Mutating a minibinder against steroid delta-isomerase

The target was steroid delta-isomerase from Pseudomonadota: MPSHEQKVAVVQAYIDAFAKGDPAAVAALFAPGASVEDPVGTGAHVGHDAILAFYTESMKTGAKLKLEGPVRTAGDYAAFAFSVSLAFKDTARIDVIDTFRFNEDGKVVEMRAYFGPNNMQGM

The starting design was a helical minibinder of 86 residues: SEEAERRERDKTFAFNAMQRILVELKAAKTEEEKLAILRKYAKELKRYEREFNADPEYIFEMLDFFMGNPGLKKELKILKALYEAL

Predicted structure:
Amino acid sequence: MPSHEQKVAVVQAYIDAFAKGDPAAVAALFAPGASVEDPVGTGAHVGHDAILAFYTESMKTGAKLKLEGPVRTAGDYAAFAFSVSLAFKDTARIDVIDTFRFNEDGKVVEMRAYFGPNNMQGM
Amino acid sequence: SEEAERRERDKTFAFNAMQRILVELKAAKTEEEKLAILRKYAKELKRYEREFNADPEYIFEMLDFFMGNPGLKKELKILKALYEAL
Repeated sequence: MPSHEQKVAVVQAYIDAFAKGDPAAVAALFAPGASVEDPVGTGAHVGHDAILAFYTESMKTGAKLKLEGPVRTAGDYAAFAFSVSLAFKDTARIDVIDTFRFNEDGKVVEMRAYFGPNNMQGM
Repeated sequence: SEEAERRERDKTFAFNAMQRILVELKAAKTEEEKLAILRKYAKELKRYEREFNADPEYIFEMLDFFMGNPGLKKELKILKALYEAL
């Protein structure tokens, strides 16, 4: 079971990977067979290749993530609020909550992102 | 303003359409099924535009952003072409 500090470190690594434009760094945080649903309601991306492809495409927007408050953790989970800015549209802001579920090795097995059109401004 | 309200309505329409399109395309097994799905949504967009005096350029801008999923860029181009033919 990863500690609170280990879960926070994974969240920070996720944010840092977007800052670097490094989708392989994001994909490396995930366990084999992990799922990403982003946003929830759009269907899951399952497994390494699908997750890498999703984040490769996502990062073409120049998305940068800013943590908005502390990372929350409980049991196998982390939840964190963040805002997204986009390189191609400087007025844009998207307010998102992600949840991560971890396995015993500290890899993410499930990521779900929560946002809808009411959380998107300046588009 | 009326323009800001229209843009919010069109953004919400585009987001909701994106979710349905992605789910249906992921379930489709053939190119013919995918084309049928895209034709359905082109007609829905045309009806929405006519009913609400929507801005189709803005809607396609939002769809392009939302459908930045891998492997769907071809489908978005087809959707736009089908819409423009109506």

The site was built largely from target loops and helices. The binder's first helix ran along the target loop from P39 to A44 and met a second patch around target P117. From the third helix, binder F65 nestled among target T61, L86, F88, I94, M120 and M123, while binder E61 formed a salt bridge with target K89.

All structures and binding effects here were computed, so read them as predictions rather than measurements. Each trial mutated the parent, meaning the best binder up to that point.

Trial 1 combined K26R, N69R and K77E, and the binder was predicted to grip the target more tightly. Binder N69, on the third helix, had only grazed target H45 and E57. Arginine there formed a salt bridge with target D38, lay against F54 and S58, and hydrogen-bonded to S58. On the first helix, binder R26 kept lysine's hydrogen bond to the backbone of target A44 and also reached T42 and G43. Binder position 77 made no lasting contact either way. The trial could not separate the mutations, and all three were carried forward.

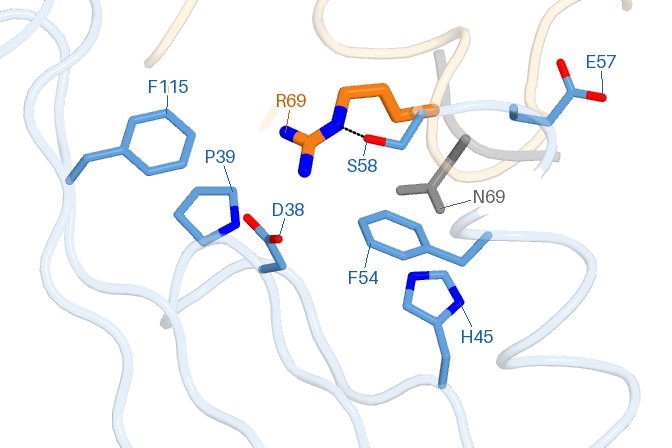
N69R near target D38, F54 and S58, with the old side chain in gray, the new one in orange and target residues in blue. Throughout, dashed lines are the polar contacts of just the one model drawn; some don't hold up in repeat predictions, and the text doesn't count them.

Trial 2 tried L45I with F52N; binding rose, according to the model. Both positions lay on the binder's second helix, and neither engaged the target before or after, so the contacts did not explain the gain. Both mutations joined the parent.

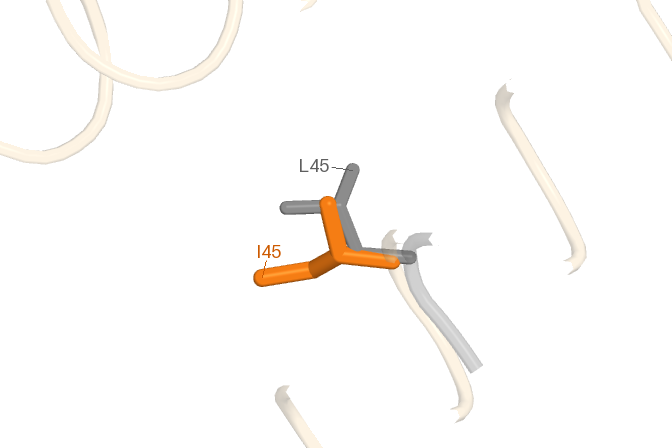
L45I, with no target residue near enough to draw.

Trial 3 paired R26H with R69K, and the verdict was far worse predicted binding. Binder H26 lost arginine's hold on target T42 and G43. Binder K69 still rested against target F54 and S58, but without the salt bridge to D38 or the hydrogen bond to S58. Keeping a positive charge was apparently not enough to keep the bridge, though either mutation could have caused the drop. The parent stayed.

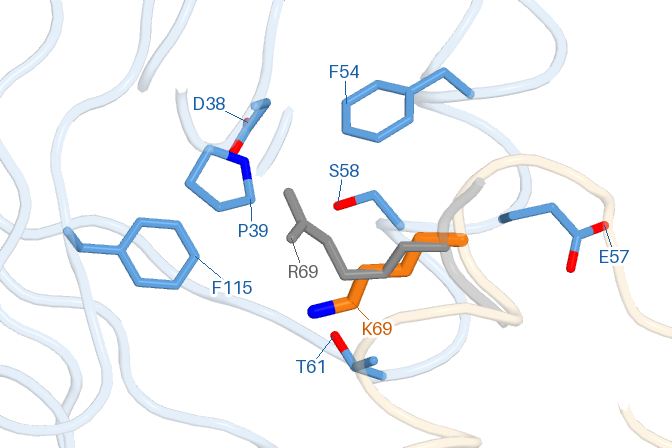
R69K beside target D38, F54 and S58.

In trial 4, E61W and F65V left the binder with a weaker predicted grip. On the third helix, W61 traded the salt bridge to target K89 for contact with target F88 and M123. Binder V65 also touched those residues, but no longer reached target T61, L86, I94 or M120. Valine was plausibly too small for this mostly hydrophobic patch, although the lost bridge may also have mattered. Neither mutation was kept.

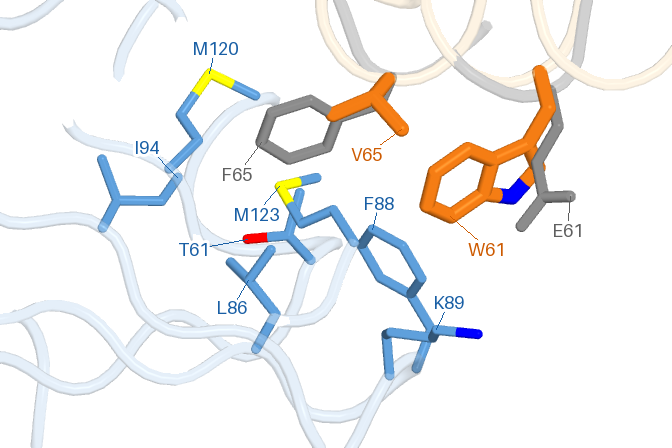
F65V and E61W among target L86, F88, K89, I94, M120 and M123.

Trial 5 tried L22Y; modelled binding dropped. Binder L22, on the first helix, had leaned on target T42, and tyrosine extended that contact to G43. However, binder Q19 lost its hold on target G41, and binder R26 lost its hydrogen bond to target T42. The larger ring may have crowded its neighbors off the loop. Leucine was retained.

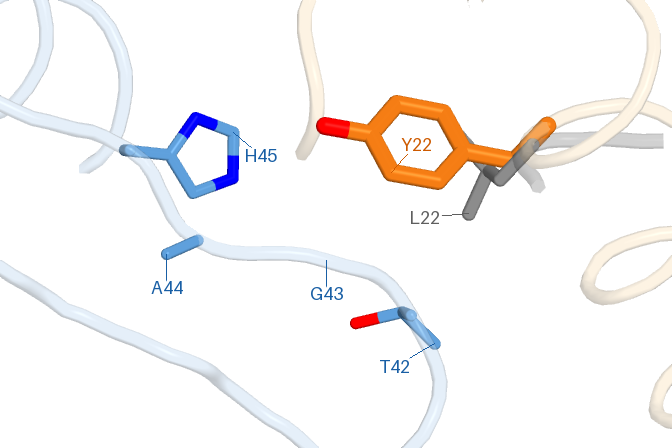
L22Y alongside target T42, G43, A44 and H45.

The Y58H variant of trial 6 was predicted to bind about the same. Histidine, on the binder's third helix, preserved tyrosine's hydrogen bond to the backbone of target M123 but gave up the packing against it. Binder R7 gained a hydrogen bond to that same backbone, so the small changes may have balanced out. The parent kept Y58.

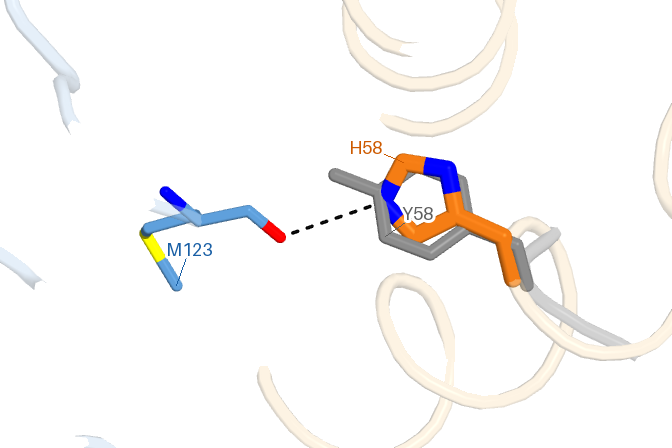
Y58H next to target M123.

In trial 7, R69S left the binder holding far less tightly in the model. Serine merely brushed target H45 and E57, and arginine's interactions with target D38, F54 and S58 disappeared. The salt bridge from binder E61 to target K89 went too. This single mutation showed how much the prediction depended on binder R69, presumably because serine had neither its reach nor its charge. It was discarded.

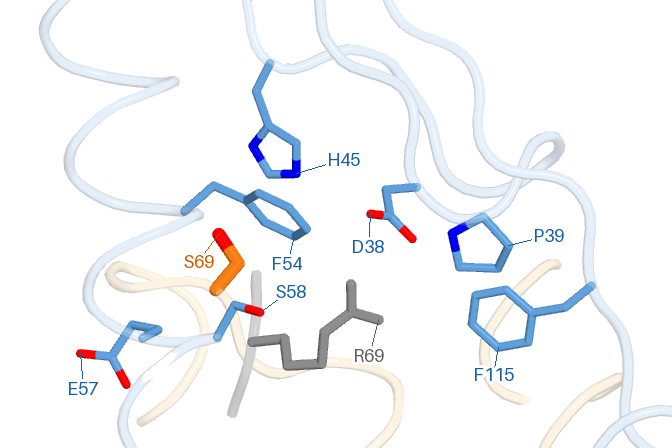
R69S with target D38, H45, F54, E57 and S58.

Trial 8 tried F15L with Y58F; predicted binding fell steeply. In the parent, F15 on the first helix had lain against target P39, G116 and P117, while binder Y58 had held target M123. The variant could not be placed reliably on the target, so there were no new contacts to read. Losing the aromatic ring at 15, the hydroxyl at 58, or both could have been responsible. The parent was unchanged.

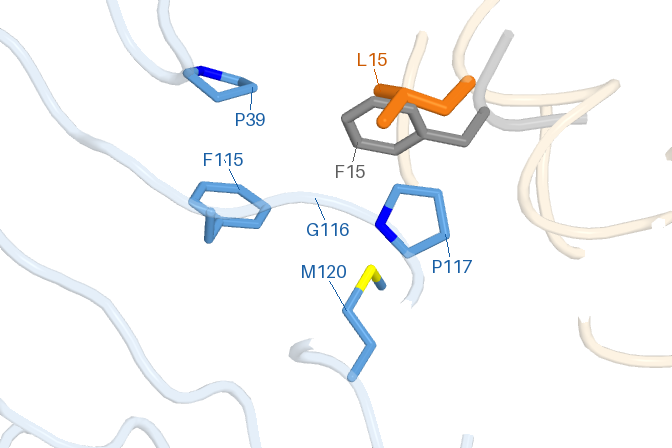
F15L with target P39, F115, G116, P117 and M120.

For N16R, in trial 9, the prediction was better binding. Neither residue at this first-helix position made a lasting target contact. Elsewhere, binder R69 gained a backbone-to-backbone hydrogen bond with target S58, binder P70 took over its contact with target F54, and binder Q19 let go of target G41. Arginine generally suits a helix better than asparagine, so an indirect effect was possible, but the contacts gave no clear explanation. N16R was carried forward.

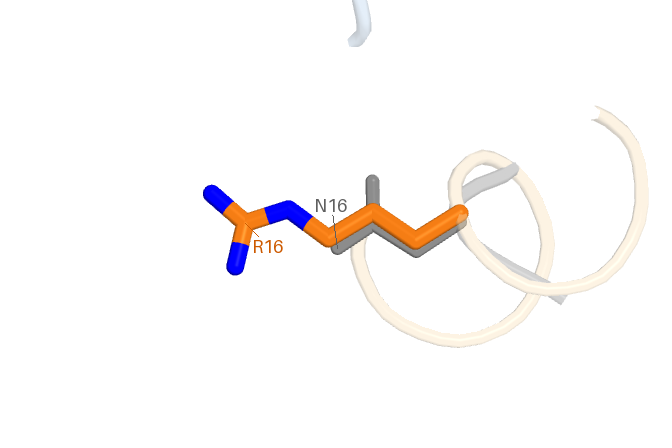
N16R, with no target residue within drawing distance.

In trial 10, L86A loosened the predicted binding. This was the binder's last residue, and it had no stable contact with the target in either form. Binder R26 lost its hydrogen bond to target A44, and contacts around target F54 and S58 rearranged, but nothing linked these changes directly to the mutation. The parent kept its leucine.

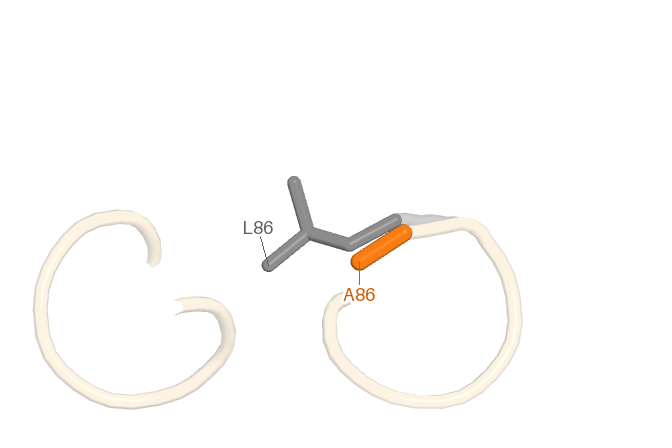
Binder mutation L86A, with no target residue close enough to show.

Trial 11 tried L76F; computed binding declined. Neither side chain at this fourth-helix position engaged the target, yet the binder shifted on the site. Binder T12 left target P117, and binder F15 left target F115 and G116. The bulkier ring may have altered how the binder's own helices fitted together. The mutation was dropped.

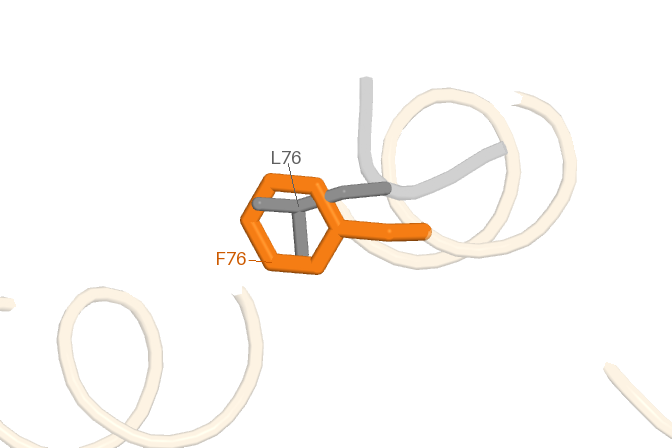
L76F, with no target residue near enough to appear.

Trial 12 made R69K alone, and this variant was expected to bind far worse. Lysine touched target F54 but lost the salt bridge to D38 and the backbone hydrogen bond with S58. Binder R26 also slipped from target G43 and A44. Since the charge was unchanged, the likely difference was arginine's flat guanidinium group, which reaches farther and can offer paired hydrogen bonds to a carboxylate. R69 remained in the parent.

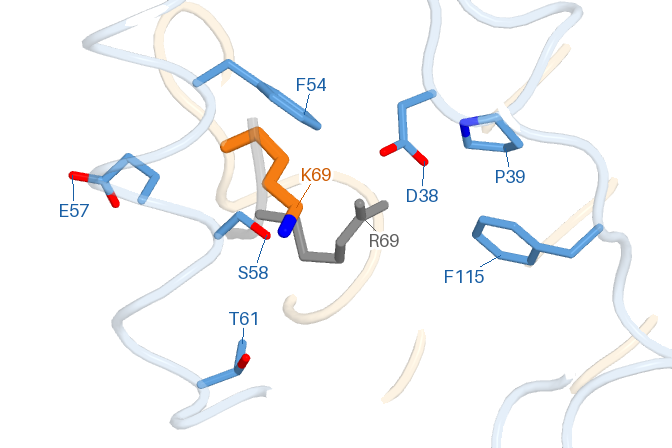
R69K in the vicinity of target D38, P39, F54 and S58.

In trial 13, Q19M left the binder less tightly bound in the model. Glutamine, on the first helix, had rested on target T42, whereas methionine met G41. The whole binder moved, separating its T12 from target P117 and its F15 from target P39 and F115. A polar amide may have suited the exposed backbone of this loop better than a hydrophobic side chain. Glutamine was kept.

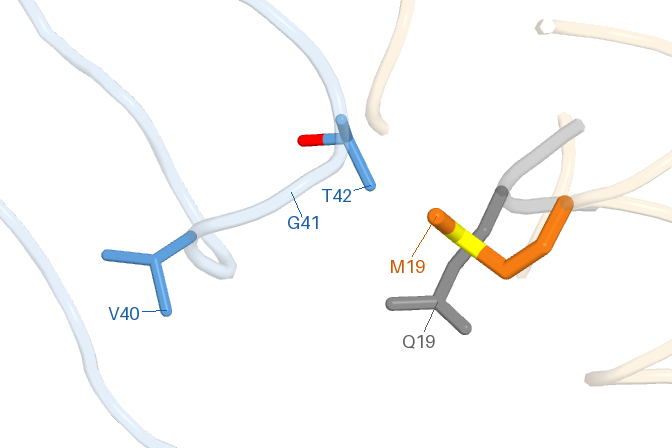
Q19M against target V40, G41 and T42.

Trial 14 tried R26F; predicted binding held roughly steady. Binder R26 had hydrogen-bonded to the backbone of target T42, G43 and A44, while phenylalanine only skimmed A44. Those bonds therefore seemed to be worth less than they looked, perhaps because water can satisfy an exposed backbone nearly as well. With no clear gain, the parent kept arginine.

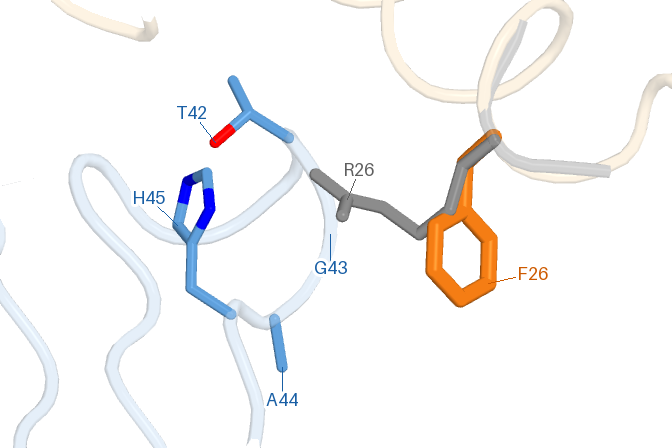
R26F beside target T42, G43, A44 and H45.

The R26N variant of trial 15 came out as a weaker binder in the prediction. Asparagine made no lasting target contact, and the binder shifted, pulling its T12 off target P117 and its F15 off target P39 and F115. Lost hydrogen bonds alone could not explain this, since phenylalanine had lost them too. Asparagine's smaller size or poorer fit to a helix seemed more likely. It was not adopted.

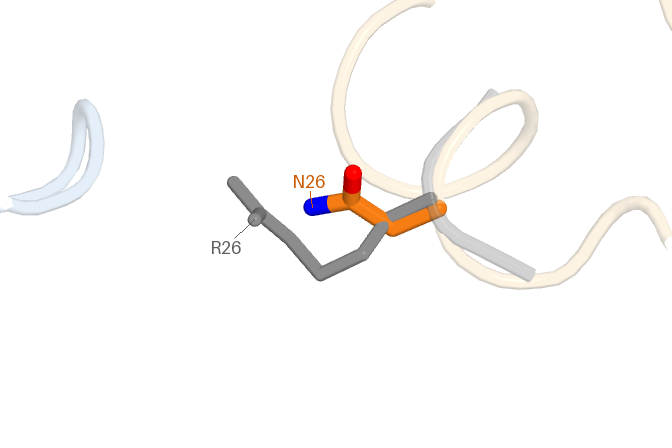
R26N, with the old binder laid onto the new pose and no target residue close enough to draw.

In trial 16, F15D, R26E and G68Y together left predicted binding far weaker. Binder D15 kept only target P117 from the broad patch that phenylalanine had covered, and binder E26 lost the target loop around T42. On the third helix, Y68 gained contact with target F54, E57 and S58, and the binder changed position. Negative charges facing a hydrophobic patch and backbone carbonyls were plausible liabilities, but no single mutation could be blamed. All three were discarded.

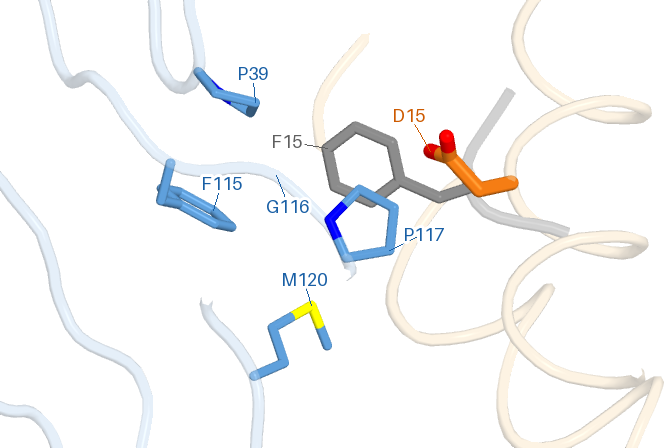
F15D facing target P39, F115, G116, P117 and M120.

Trial 17 tried V23N; binding dropped sharply, according to the model. Valine, on the binder's first helix, had sat against target T42, whereas asparagine made only glancing contact with G41 and T42. Binder R26 also lost its hydrogen bond to target A44. A compact nonpolar side chain probably fitted against the threonine in a way the polar amide could not. Valine stayed.

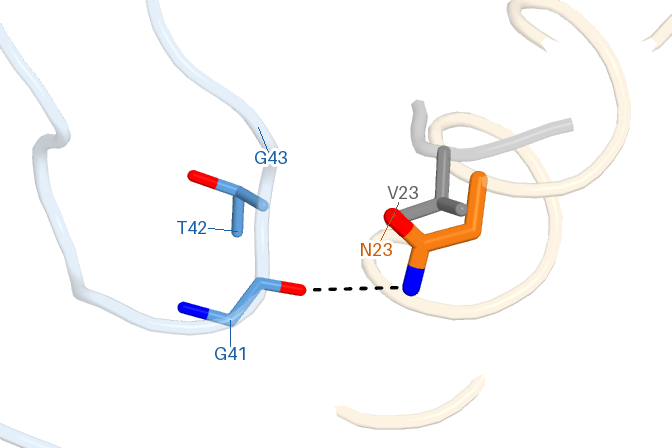
V23N near target G41, T42 and G43.

Trial 18 combined K11Q and R69Q, and the model's verdict was far worse binding. On the first helix, Q11 preserved lysine's hydrogen bonds to the backbone of target P117 and M120, while its packing moved from P117 to M123. Binder Q69 lost target D38 and S58 and scarcely reached H45, and binder E61 lost its bridge to target K89. The earlier single mutations made binder position 69 the likelier cause, though K11Q was never tested alone. Neither was kept.

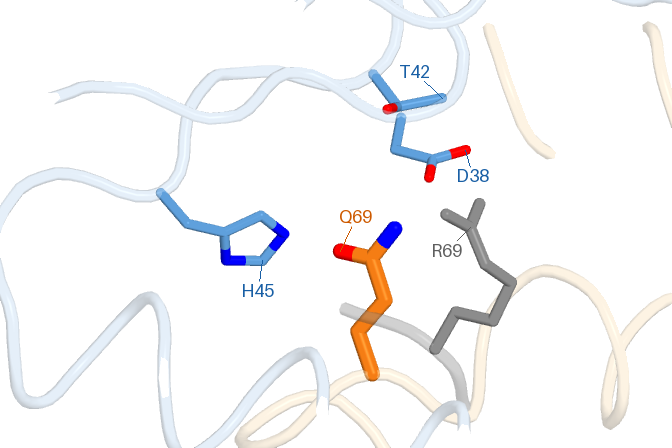
R69Q near target D38, T42 and H45, with the old binder laid onto the new pose.

The best design overall came from trial 9 and carried N16R, K26R, L45I, F52N, N69R and K77E. It was predicted to bind far better than the starting design, and its interface was modelled with confidence.

Its sequence was: SEEAERRERDKTFAFRAMQRILVELRAAKTEEEKLAILRKYAKEIKRYERENNADPEYIFEMLDFFMGRPGLKKELEILKALYEAL

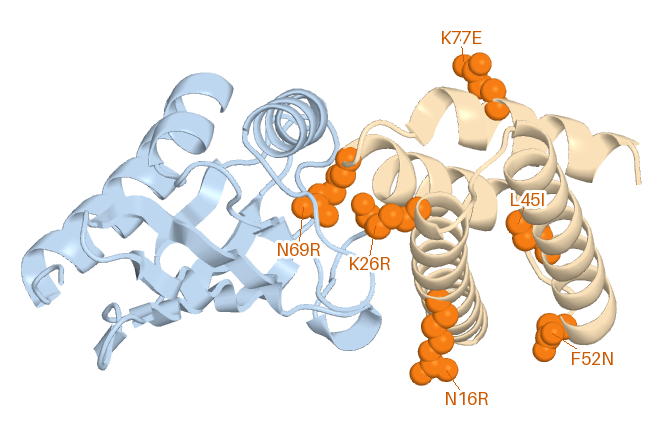
The whole final complex, with the target in pale blue, the binder in pale orange and side chains that differ from the start as orange spheres.

For this target, the predictions most clearly favored arginine at binder position 69, reaching target D38 beside S58. Lysine and serine were both far poorer. Along the target loop around T42, they favored a compact hydrophobic valine at binder position 23 over asparagine, leucine at 22 over the larger tyrosine, and glutamine at 19 over methionine. Binder position 26 accepted arginine or phenylalanine but fared worse with asparagine, and position 58 accepted tyrosine or histidine.

The favored design also kept aromatic rings on the hydrophobic patches, with binder F15 against target P39, F115 and P117, and binder F65 against target L86, F88 and I94. Beside them, binder K11 bonded to the target backbone and binder E61 paired with target K89. Smaller or charged replacements for the rings appeared only in poorer variants, though always alongside other mutations. Away from the interface, the predictions preferred binder R16, the pair I45 and N52, and leucines at binder positions 76 and 86, so a residue without target contacts was not necessarily free to change.